# Filling a Greasy Groove Between Charged Rims: A Binder for 6-Phosphogluconolactonase

The target is 6-phosphogluconolactonase from Endopterygota, an enzyme of the pentose phosphate pathway. The chosen site poses a mixed chemical problem. A target helix offers Leu12, Val13, Leu16, Ala17 and Ile20, and a neighboring strand, Phe34 to Phe38, offers both greasy side chains and open backbone. Around them lie charges: Glu9 and Glu21 on one side, Lys50 and Lys53 on another. A binder must cover the grease without stranding or clashing charge.

Target sequence: MTTIVVNDEQELVTKLASKIEKIANDAIENRGKFYVGFSAEEAAKDYTEKLTKAFGSEDFVFDLLLLGMGPDGHTCSLFPGHPLLDETKLKVAPITDSPKFPPERITLTFPTINKARNCLFAICGSSKADMIKRILKDNDDSVPARRVKPHSGSLYWVLDQHSAKNL

Structures and outcomes alike were computed, not measured: a structure prediction model's view of the interface was used to infer what each sequence change did.

The starting design was a minibinder of 82 residues.

Starting sequence: MKIYEVFLKEDGEEKKIMVIDFDSGDILLFLDYGYDKEPVYPLIVLAVKYFLAINNEDSSPERIKREAEELEKFIEENFSVN

Folding the sequences together gives this model.
């Protein structure tokens, strides 16, 4: 796990774009392709169909997942205390009782997230600072975002100074 | 529902390089050997800016709309769309 702290959001954009380009070049050199998911907090309906079509098979592995995180520590639509945190088989799953609007969503699951070759959390803003401390300093394993642990891949946390202020 | 399929022309072929769902903010990016870095790098920068805007709790609806429109404009000016 690597943690990177930059001064502001503009530097975060630059750092992320440079990192994405480096990972892309490595993936293309080694595997001829580079597949990235940017998973917002609100997953789209029909995401499974889009992924299957884009990858050409249901056995898909992202070269990079760019992940957000809510102030409650959720990532994708995997919320604290939700039964989907325990999903071990489905690659994407519907959720109908999301505590954040809209209540009906499609989410990547931990099996899919943890198969990724690179997971990168891109976090900015002071509203995230308490949760970042819980994840990175207090090692709170109850937090959904902390359960992102790529099996054979790399994990990055890229923060601005505001989201990192309690570290 | 606003789904864009973005294509890059290479050697007389159109290759799908991106799918963006502007309702959800989800983006898929597909690059292969020999991709044209000149228009693709600014595309990645704008996609990252949009992603950060929709994932920041302090973003105004106006900021999110502006970032989406800037990304859409760049795509329409530099790439083929479906």
């Amino acid at each position: 796990m690597t943690t990177i702290v930059v001064n502001d959001e503009q530097e975060l954009v630059t750092k992320l774009a440079s990192k994405i380009e480096k990972i892309a070049n490595d993936a293309i050199e080694n595997r001829g392709k580079f597949y990235v998911g940017f998973s917002a907090e609100e997953a789209a309906k029909d995401y499974t169909e889009k992924l299957t079509k884009a990858f050409g098979s249901e056995d898909f592995v992202f070269d990079l997942l760019l992940l957000g995180m809510g102030p409650d520590g959720h990532t994708c639509s995997l919320f604290p205390g939700h039964p989907l945190l325990d999903e071990t088989k489905l690659k994407v799953a519907p959720i109908t009782d999301s505590p954040k609007f809209p209540p009906e969503r499609i989410t990547l699951t931990f099996p899919t997230i943890n198969k990724a070759r690179n997971c990168l959390f891109a976090i900015c803003g002071s509203s995230k600072a308490d949760m970042i401390k819980r994840i990175l300093k207090d090692n709170d394993d109850s937090v959904p975002a902390r359960r992102v642990k790529p099996h054979s891949g790399s994990l990055y946390w890229v923060l601005d100074q505001h989201s990192a202020k309690n570290l | 529902m606003k789904i864009y399929e973005v294509f890059l022309k290479e050697d007389g072929e159109e290759k799908k390089i991106m799918v963006i769902d502007f309702d959800s903010g989800d983006i898929l990016l597909f690059l292969d050997y020999g991709y044209d870095k000149e228009p693709v790098y600014p595309l990645i920068v704008l996609a990252v800016k949009y992603f950060l805007a929709i994932n920041n709790e302090d973003s105004s609806p106006e900021r999110i709309k502006r970032e989406a429109e800037e990304l859409e404009k760049f795509i329409e000016e530099n790439f083929s769309v479906n």

In its model, binder strand 3 paired backbone to backbone with the target strand, through Ile27, Leu29 and Leu31. Binder helix 1 laid Ile44, Val48, Phe51 and Leu52 over the greasy surface. This was the first working design.

## Round 1: Gly25Ala

Once the Gly25Ala variant was considered, binding was expected to stay level with the working design, which was kept. Residue 25 opens binder strand 3. Glycine only grazed the target's Phe38 and Ala40, and alanine did the same. One added methyl group probably changed too little to matter.

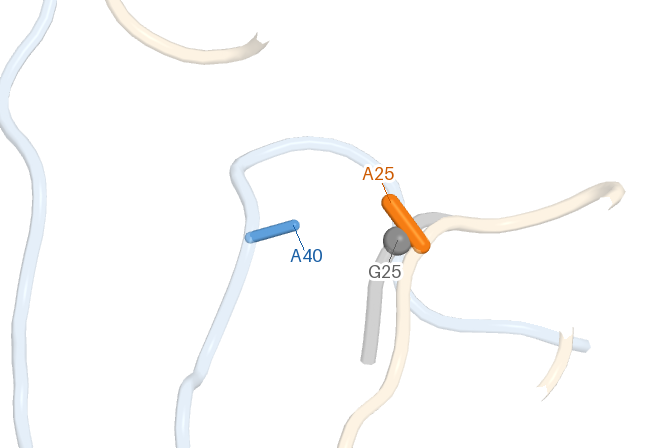
Gly25Ala on the binder, with the old side chain in gray, the new one in orange and the target's Ala40 in blue. Each close-up shows one of several predicted models, with close polar atoms joined by dashes; the text goes by what most predictions agree on, which may be fewer bonds.

## Round 2: Asp26Tyr, Ile27Leu and Leu52Glu

The predicted interface of this triple variant was likely worse than that of the working design, which stayed in place. In strand 3, the Asp26 side chain had hydrogen-bonded to the backbone of the target's Ala40; Tyr26 lost that bond, kept Tyr47 and touched Glu42. Leu27 preserved both the pairing and the packing with Phe38. In helix 1, Leu52 had covered Glu9, Leu12, Val13, Leu16 and Ala122, whereas Glu52 met only Glu9 and Cys124. Placing a negative charge near Glu9 plausibly hurt, though the three substitutions were not separated.

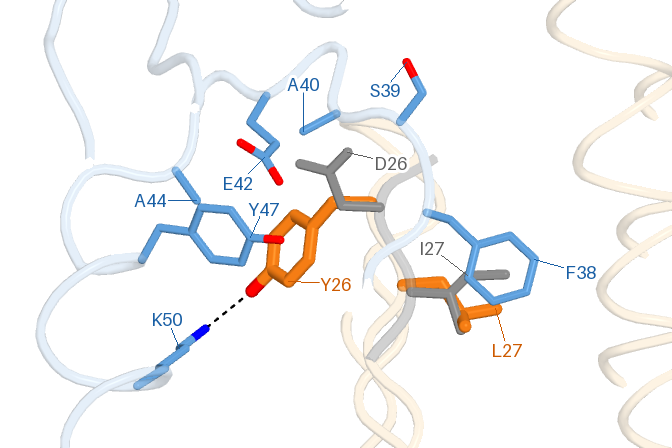
Asp26Tyr and Ile27Leu beside the target's Phe38, Ser39, Ala40, Glu42, Ala44, Tyr47 and Lys50.

## Round 3: Ile27Arg

The prediction for this single substitution was strongly affinity-reducing, and the working design was retained. Ile27, in the middle of the interface on strand 3, had packed on the target's Phe38 and paired with its backbone. Arg27 gave up both and lay against Tyr47 instead. The whole pose shifted: Leu28 left Phe62, and Leu29 lost its pairing and packing with Val36. A likely reason is that a charged side chain is a poor replacement for a greasy one against Phe38.

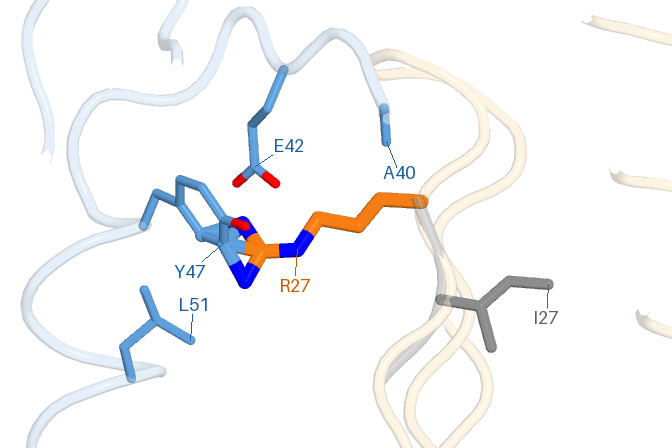
Ile27Arg, with the old binder laid onto the new pose, near the target's Ala40, Glu42, Tyr47 and Leu51.

## Round 4: Ile27His

The Ile27His variant's predicted affinity probably sank below that of the working design, so the isoleucine stayed. At the same strand position, His27 merely grazed the target's Phe38, and the backbone pairing there was lost. Farther away, Glu57 no longer packed on Lys128. Histidine's greater polarity probably suited this greasy contact less well than isoleucine did.

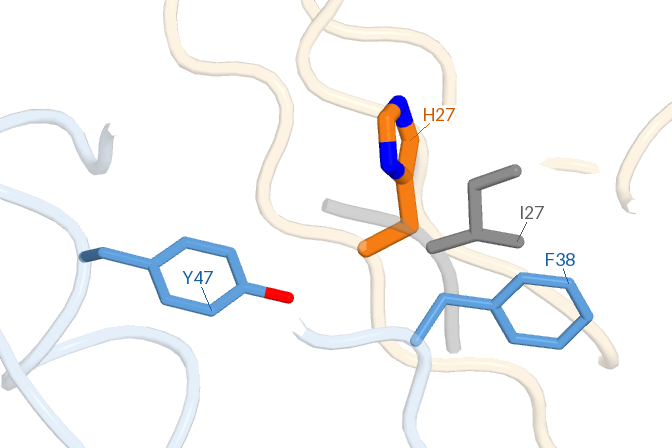
Ile27His beside the target's Phe38 and Tyr47.

## Round 5: Ile27Tyr, Phe30Ala and Asn55Tyr

With these three substitutions together, the bond with the target was predicted to be much weaker than in the working design, which was not replaced. Tyr27 still packed on the target's Phe38 but lost the backbone pairing. Ala30, also in strand 3, kept Tyr35 and lost Ala54. At the end of helix 1, Tyr55 gained packing on Gly68, while its backbone kept a hydrogen bond to Lys128. The lost pairing at 27 may have contributed, but the round cannot assign blame among the three.

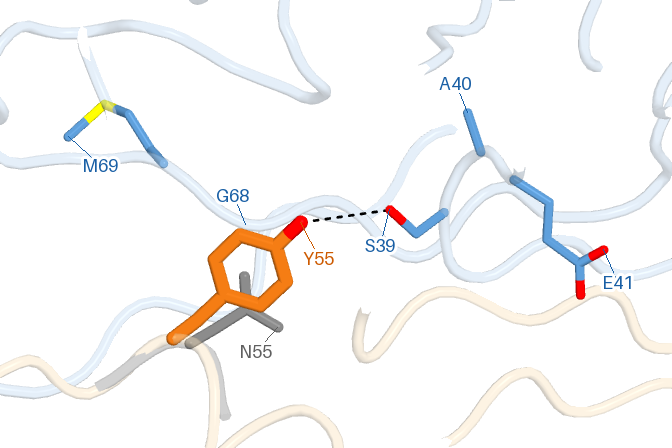
Asn55Tyr near the target's Ser39, Ala40, Glu41, Gly68 and Met69.

## Round 6: Leu28Ala, Val48Phe and Arg63Lys

Binding to the target was predicted to be diminished by this combination, and the working design stood. Leu28, in strand 3, had packed on the target's Leu51 and Phe62; the smaller Ala28 reached neither and touched Tyr47. In helix 1, Phe48 kept Val13, Leu16 and Phe38 and added Leu12, Leu66 and Ala122, but neighboring Leu52 lost Val13 and Leu16. Lys63, in helix 2, preserved the salt bridge with Glu9. The bulkier Phe48 may have crowded Leu52, although the effects remain entangled.

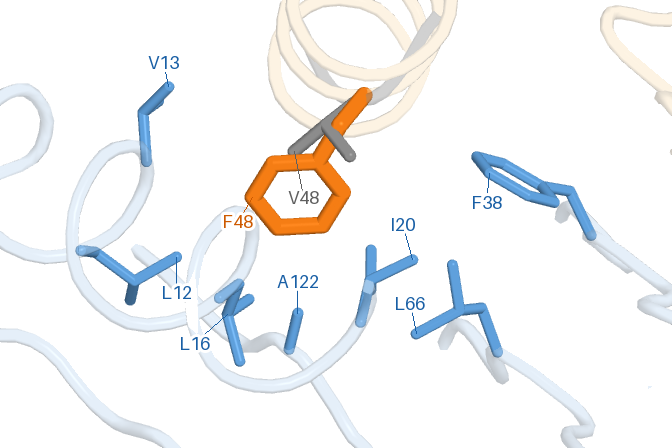
Val48Phe among the target's Leu12, Val13, Leu16, Ile20, Phe38, Leu66 and Ala122.

## Round 7: Val48Met

Once Val48Met was considered alone, binding was expected to decrease relative to the working design, and valine was kept. Met48 still packed on the target's Val13 and Leu16 and gained Ala17, but lost Phe38. Leu52 again gave up Val13, and Glu57 gave up Lys128. The longer side chain probably fitted this part of the helix less comfortably than compact valine.

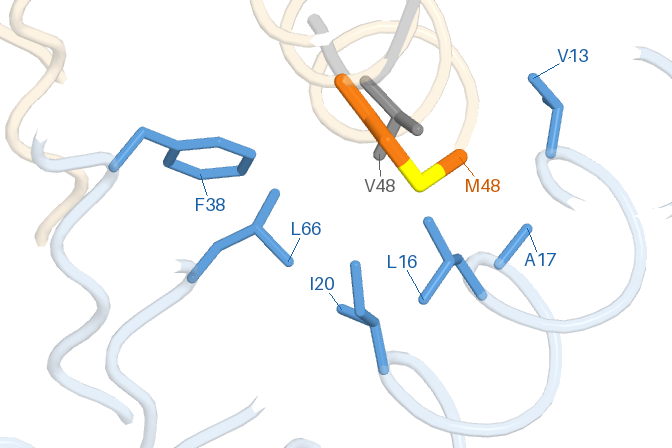
Val48Met beside the target's Val13, Leu16, Ala17, Ile20, Phe38 and Leu66.

## Round 8: Phe30Ser

The predicted interface of Phe30Ser was likely better than that of the working design, and the variant replaced it. Phe30, in strand 3, had packed on the target's Tyr35 and Ala54. Ser30 kept only Tyr35. The contacts therefore do not explain the gain; at most, they suggest that a large aromatic side chain was not needed here. The earlier Ala30 kept the same neighbor, but it came with two other changes, so its own effect is unknown.

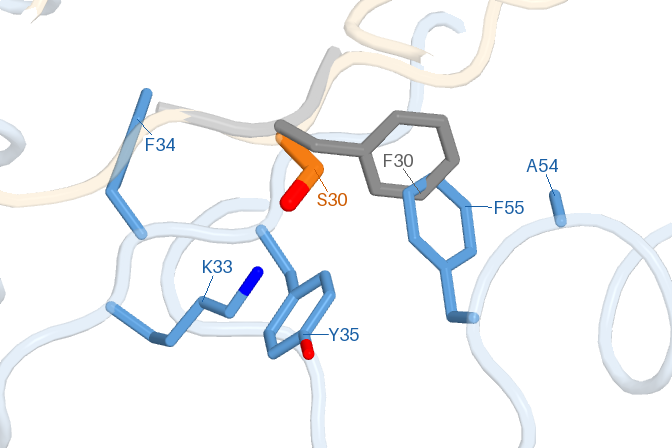
Phe30Ser near the target's Lys33, Phe34, Tyr35, Ala54 and Phe55.

## Round 9: Tyr33Pro, Tyr41Arg and Phe51Trp

The prediction for this trio was affinity-enhancing, and all three substitutions entered the working design. In the loop after strand 3, Pro33 kept packing on the target's Ile28 and Gly32 but lost the tyrosine side chain's hydrogen bonds to the backbone of Ile28 and Glu29. In helix 1, Arg41 exchanged packing on Ala17 for a salt bridge with Glu21. Trp51 kept Phe38, Leu66 and Leu67, added Ala122, and formed a side-chain hydrogen bond to the backbone of Ser39. Elsewhere, Asp32 paired with Lys33 and Lys37 with Glu21, while Asn55 lost its backbone bond to Lys128. Opposite charges at Glu21 and a larger aromatic at 51 are plausible contributors, not proven ones.

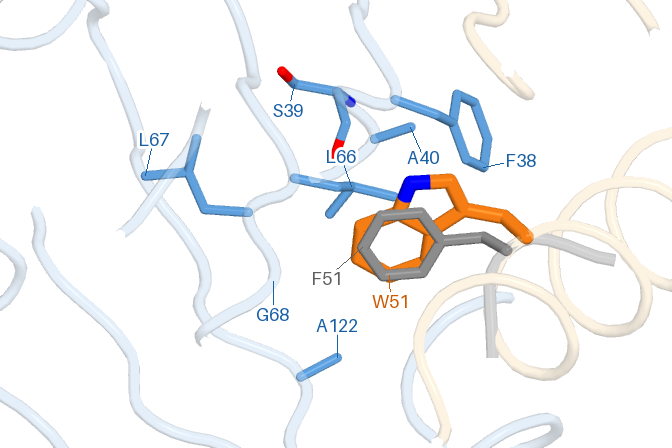
Phe51Trp among the target's Phe38, Ser39, Ala40, Leu66, Leu67, Gly68 and Ala122.

## Round 10: Ile27Gln, Leu28Arg and Val48Phe

This variant's predicted affinity probably sank far below that of the working design, which was left unchanged. Gln27 held both the pairing and the packing with the target's Phe38. Arg28 kept Phe62 and gained Phe55, but lost Lys50 and Leu51. Phe48 kept its old neighbors and added Ile20 and Leu66. At the rim, Arg41 and Lys37 both lost their salt bridges with Glu21. Putting a positive charge at 28, in a region containing Lys50, may have been costly, but the three changes came as one.

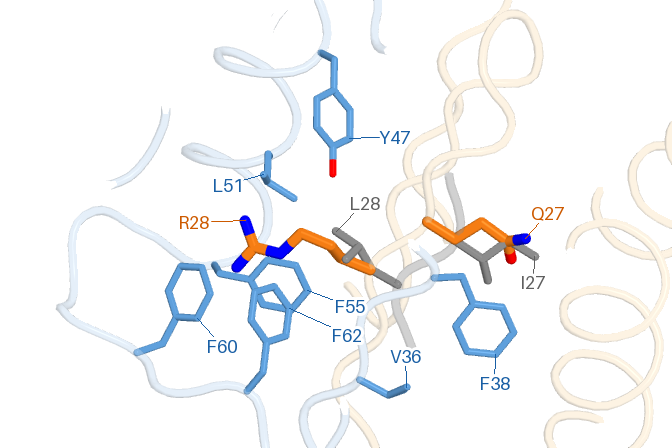
Leu28Arg and Ile27Gln near the target's Val36, Phe38, Tyr47, Leu51, Phe55, Phe60 and Phe62.

## Round 11: Lys16Leu, Asp26Asn and Pro39Lys

With these substitutions, the bond with the target was predicted to be stronger than in the working design, and the variant took its place. Lys16, in strand 2, had grazed the target's Lys53; Leu16 grazed Ala54. The Asp26 side chain had hydrogen-bonded to the backbone of Ala40 and Ala44; that of Asn26 did so to Ala40 and Glu42, and also packed on Ala40 while keeping Tyr47. Residue 39, in helix 1, had no steady target contact either way. Ile3 now reached Asp46 and Tyr47, and Glu5 reached Lys50, though Lys37 lost its salt bridge with Glu21. Neutral asparagine may sit more easily near Glu42 than aspartate, but the gain belongs to the set.

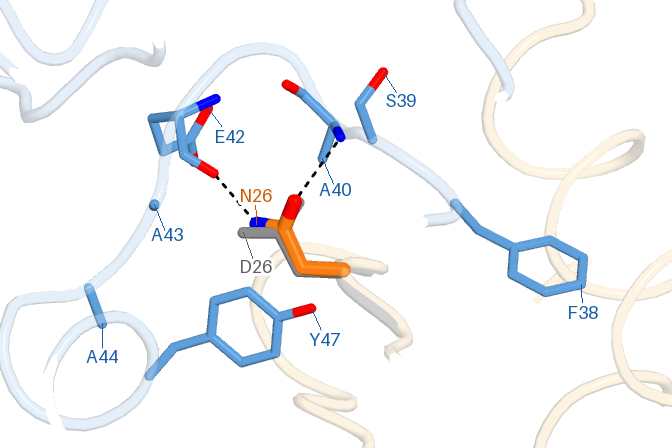
Asp26Asn beside the target's Phe38, Ser39, Ala40, Glu42, Ala43, Ala44 and Tyr47.

## Round 12: Arg41Met, Ile44Val and Lys49Arg

Binding to the target was predicted to be essentially unaffected by these three helix 1 substitutions, and the working design was kept. Met41 lost the salt bridge with the target's Glu21 but packed on it and on Ala17. Val44 retained Ala17 and Ile20, and Arg49 retained Val13. Meanwhile, Lys37 formed a salt bridge with Glu21, which may have made up for the charge lost at 41.

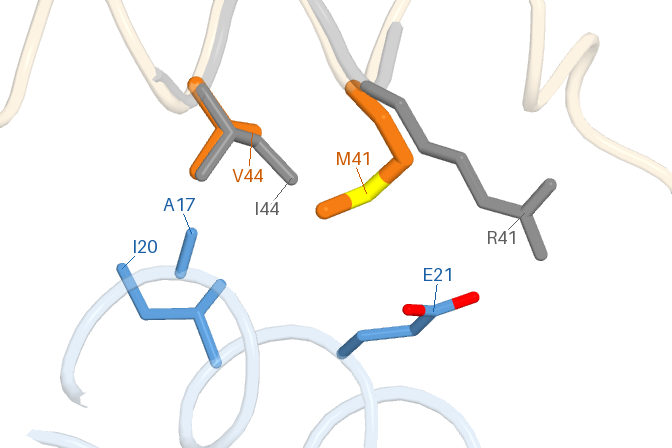
Ile44Val and Arg41Met near the target's Ala17, Ile20 and Glu21.

## Round 13: Pro33Leu, Ile44Phe and Leu52Ile

Once this variant was considered, binding was expected to decrease greatly relative to the working design, which held its place. Leu33 kept the target's Ile28 but lost Gly32. Phe44 gave up Ala17, kept Ile20 and added Phe34. Ile52 lost Val13 and gained Glu9, while keeping Leu12 and Leu16. Far from these positions, Ile3 lost Asp46 and Tyr47, and Val19 also left Tyr47. The larger Phe44 may have fitted poorly beside Ala17, but no single change can be blamed.

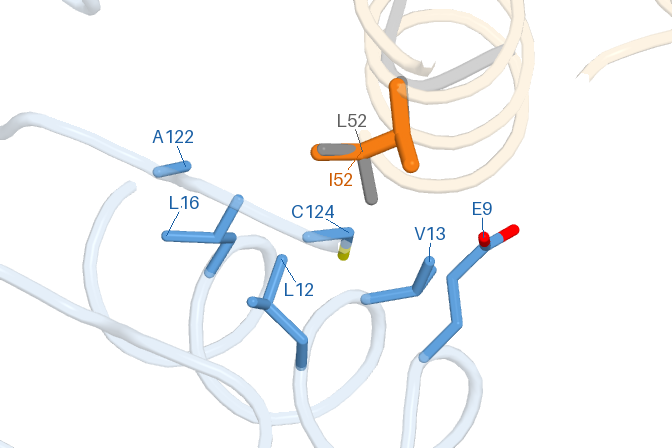
Leu52Ile among the target's Glu9, Leu12, Val13, Leu16, Ala122 and Cys124.

## Round 14: Leu28Ala, Leu31Lys and Arg41Gln

The predicted interface of this variant was likely much worse than that of the working design, so none of the changes was adopted. Leu28 had by now packed on the target's Tyr35, Leu51, Phe55 and Phe62, with a backbone hydrogen bond to Tyr47. Ala28 kept only Leu51 and Phe55. Lys31 preserved pairing and packing with Phe34 and added Ile28. Gln41 only grazed Ala17 and Glu21, without the salt bridge. Lost greasy surface at 28 and lost charge pairing at 41 are both plausible causes.

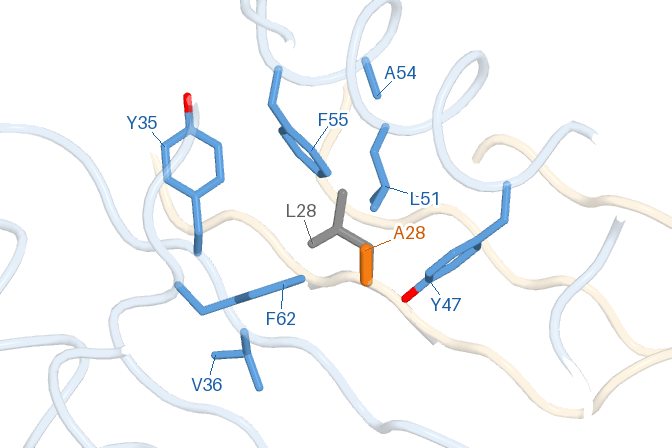
Leu28Ala near the target's Tyr35, Val36, Tyr47, Leu51, Ala54, Phe55 and Phe62.

## Round 15: Ala47Ser

The prediction for Ala47Ser was affinity-neutral, and alanine was retained. In helix 1, residue 47 packed on the target's Phe38 before and after the change, while Leu52 gained contact with Glu9. Serine is nearly as small as alanine, which probably explains why it was tolerated.

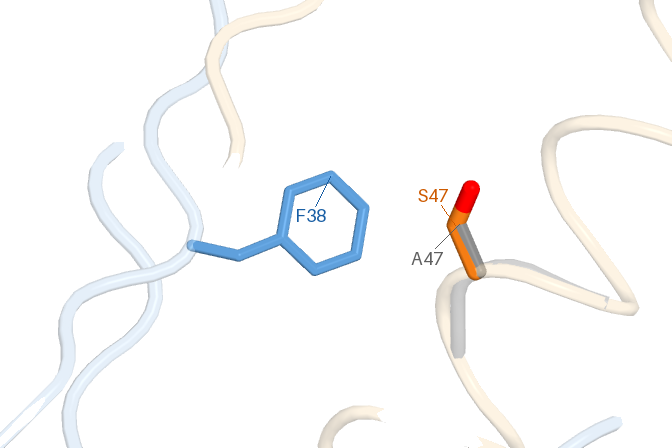
Ala47Ser beside the target's Phe38.

## Round 16: Leu28Ile, Leu29Trp and Pro33Gly

This variant's predicted affinity probably sank far below that of the working design, which was not displaced. Ile28 kept the target's Leu51 and met Tyr47 and Lys50, but lost Tyr35, Phe55, Phe62 and the backbone bond to Tyr47. Trp29 held its pairing and packing with Val36 and added Phe38. Gly33 barely met Ile28 and Gly32, where proline had packed on both. Ile3 and Glu5 also lost their contacts. Glycine's lack of a side chain probably explains the thinner contact at 33, but not the whole decline.

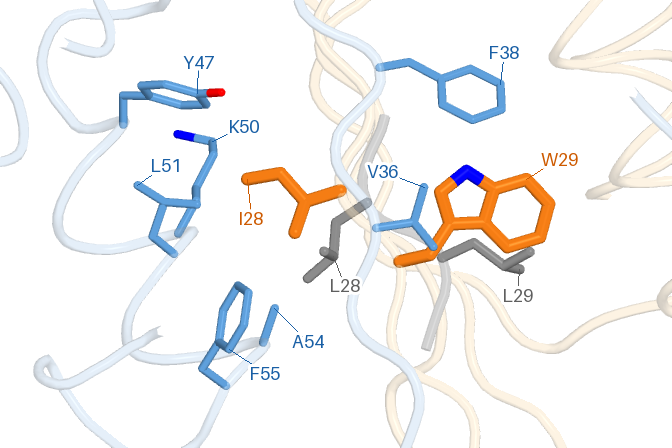
Leu28Ile and Leu29Trp near the target's Val36, Phe38, Tyr47, Lys50, Leu51, Ala54 and Phe55.

## The best design

The best design overall was the one that emerged from round 11, predicted to bind far better than the start. It carries Lys16Leu, Asp26Asn, Phe30Ser, Tyr33Pro, Pro39Lys, Tyr41Arg and Phe51Trp.

Final sequence: MKIYEVFLKEDGEEKLIMVIDFDSGNILLSLDPGYDKEKVRPLIVLAVKYWLAINNEDSSPERIKREAEELEKFIEENFSVN

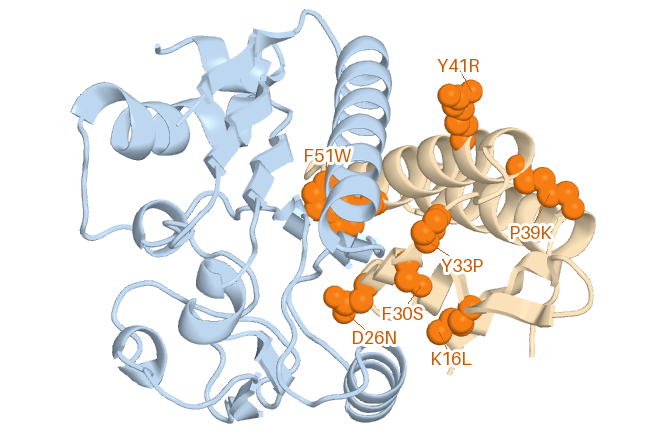
The whole final complex, with the target in pale blue, the binder in pale orange and the side chains that differ from the start as orange spheres.

## What this target wants from a binder

The predictions favor a binder strand that pairs with the target's Phe34, Val36 and Phe38, with isoleucine at 27. Arginine and histidine there each lowered the prediction on their own. Leucine, tyrosine and glutamine appeared only in losing combinations. Position 28 seems to want leucine, facing Leu51, Phe55 and Phe62: alanine, arginine and isoleucine all came in sets that lost, so the case is suggestive, not isolated.

On the helix, compact valine is favored at 48 over methionine, and phenylalanine never appeared in a winning set. Leucine at 52 covers Leu12, Val13 and Leu16; glutamate and isoleucine there fared poorly, again in company. Tryptophan at 51 and proline at 33 arrived in a winning set and remain reasonable choices. Small residues suffice at 25 and 47.

Toward the rims, serine is favored at 30, for reasons the contacts leave open. Asparagine at 26 keeps side-chain hydrogen bonds to the target's backbone without adding negative charge near Glu42. A positive residue at 41 can answer Glu21, though methionine was tolerated when Lys37 took over that role. What to avoid, on these predictions, is charge against Phe38, extra bulk at 48, and lost greasy cover around 28.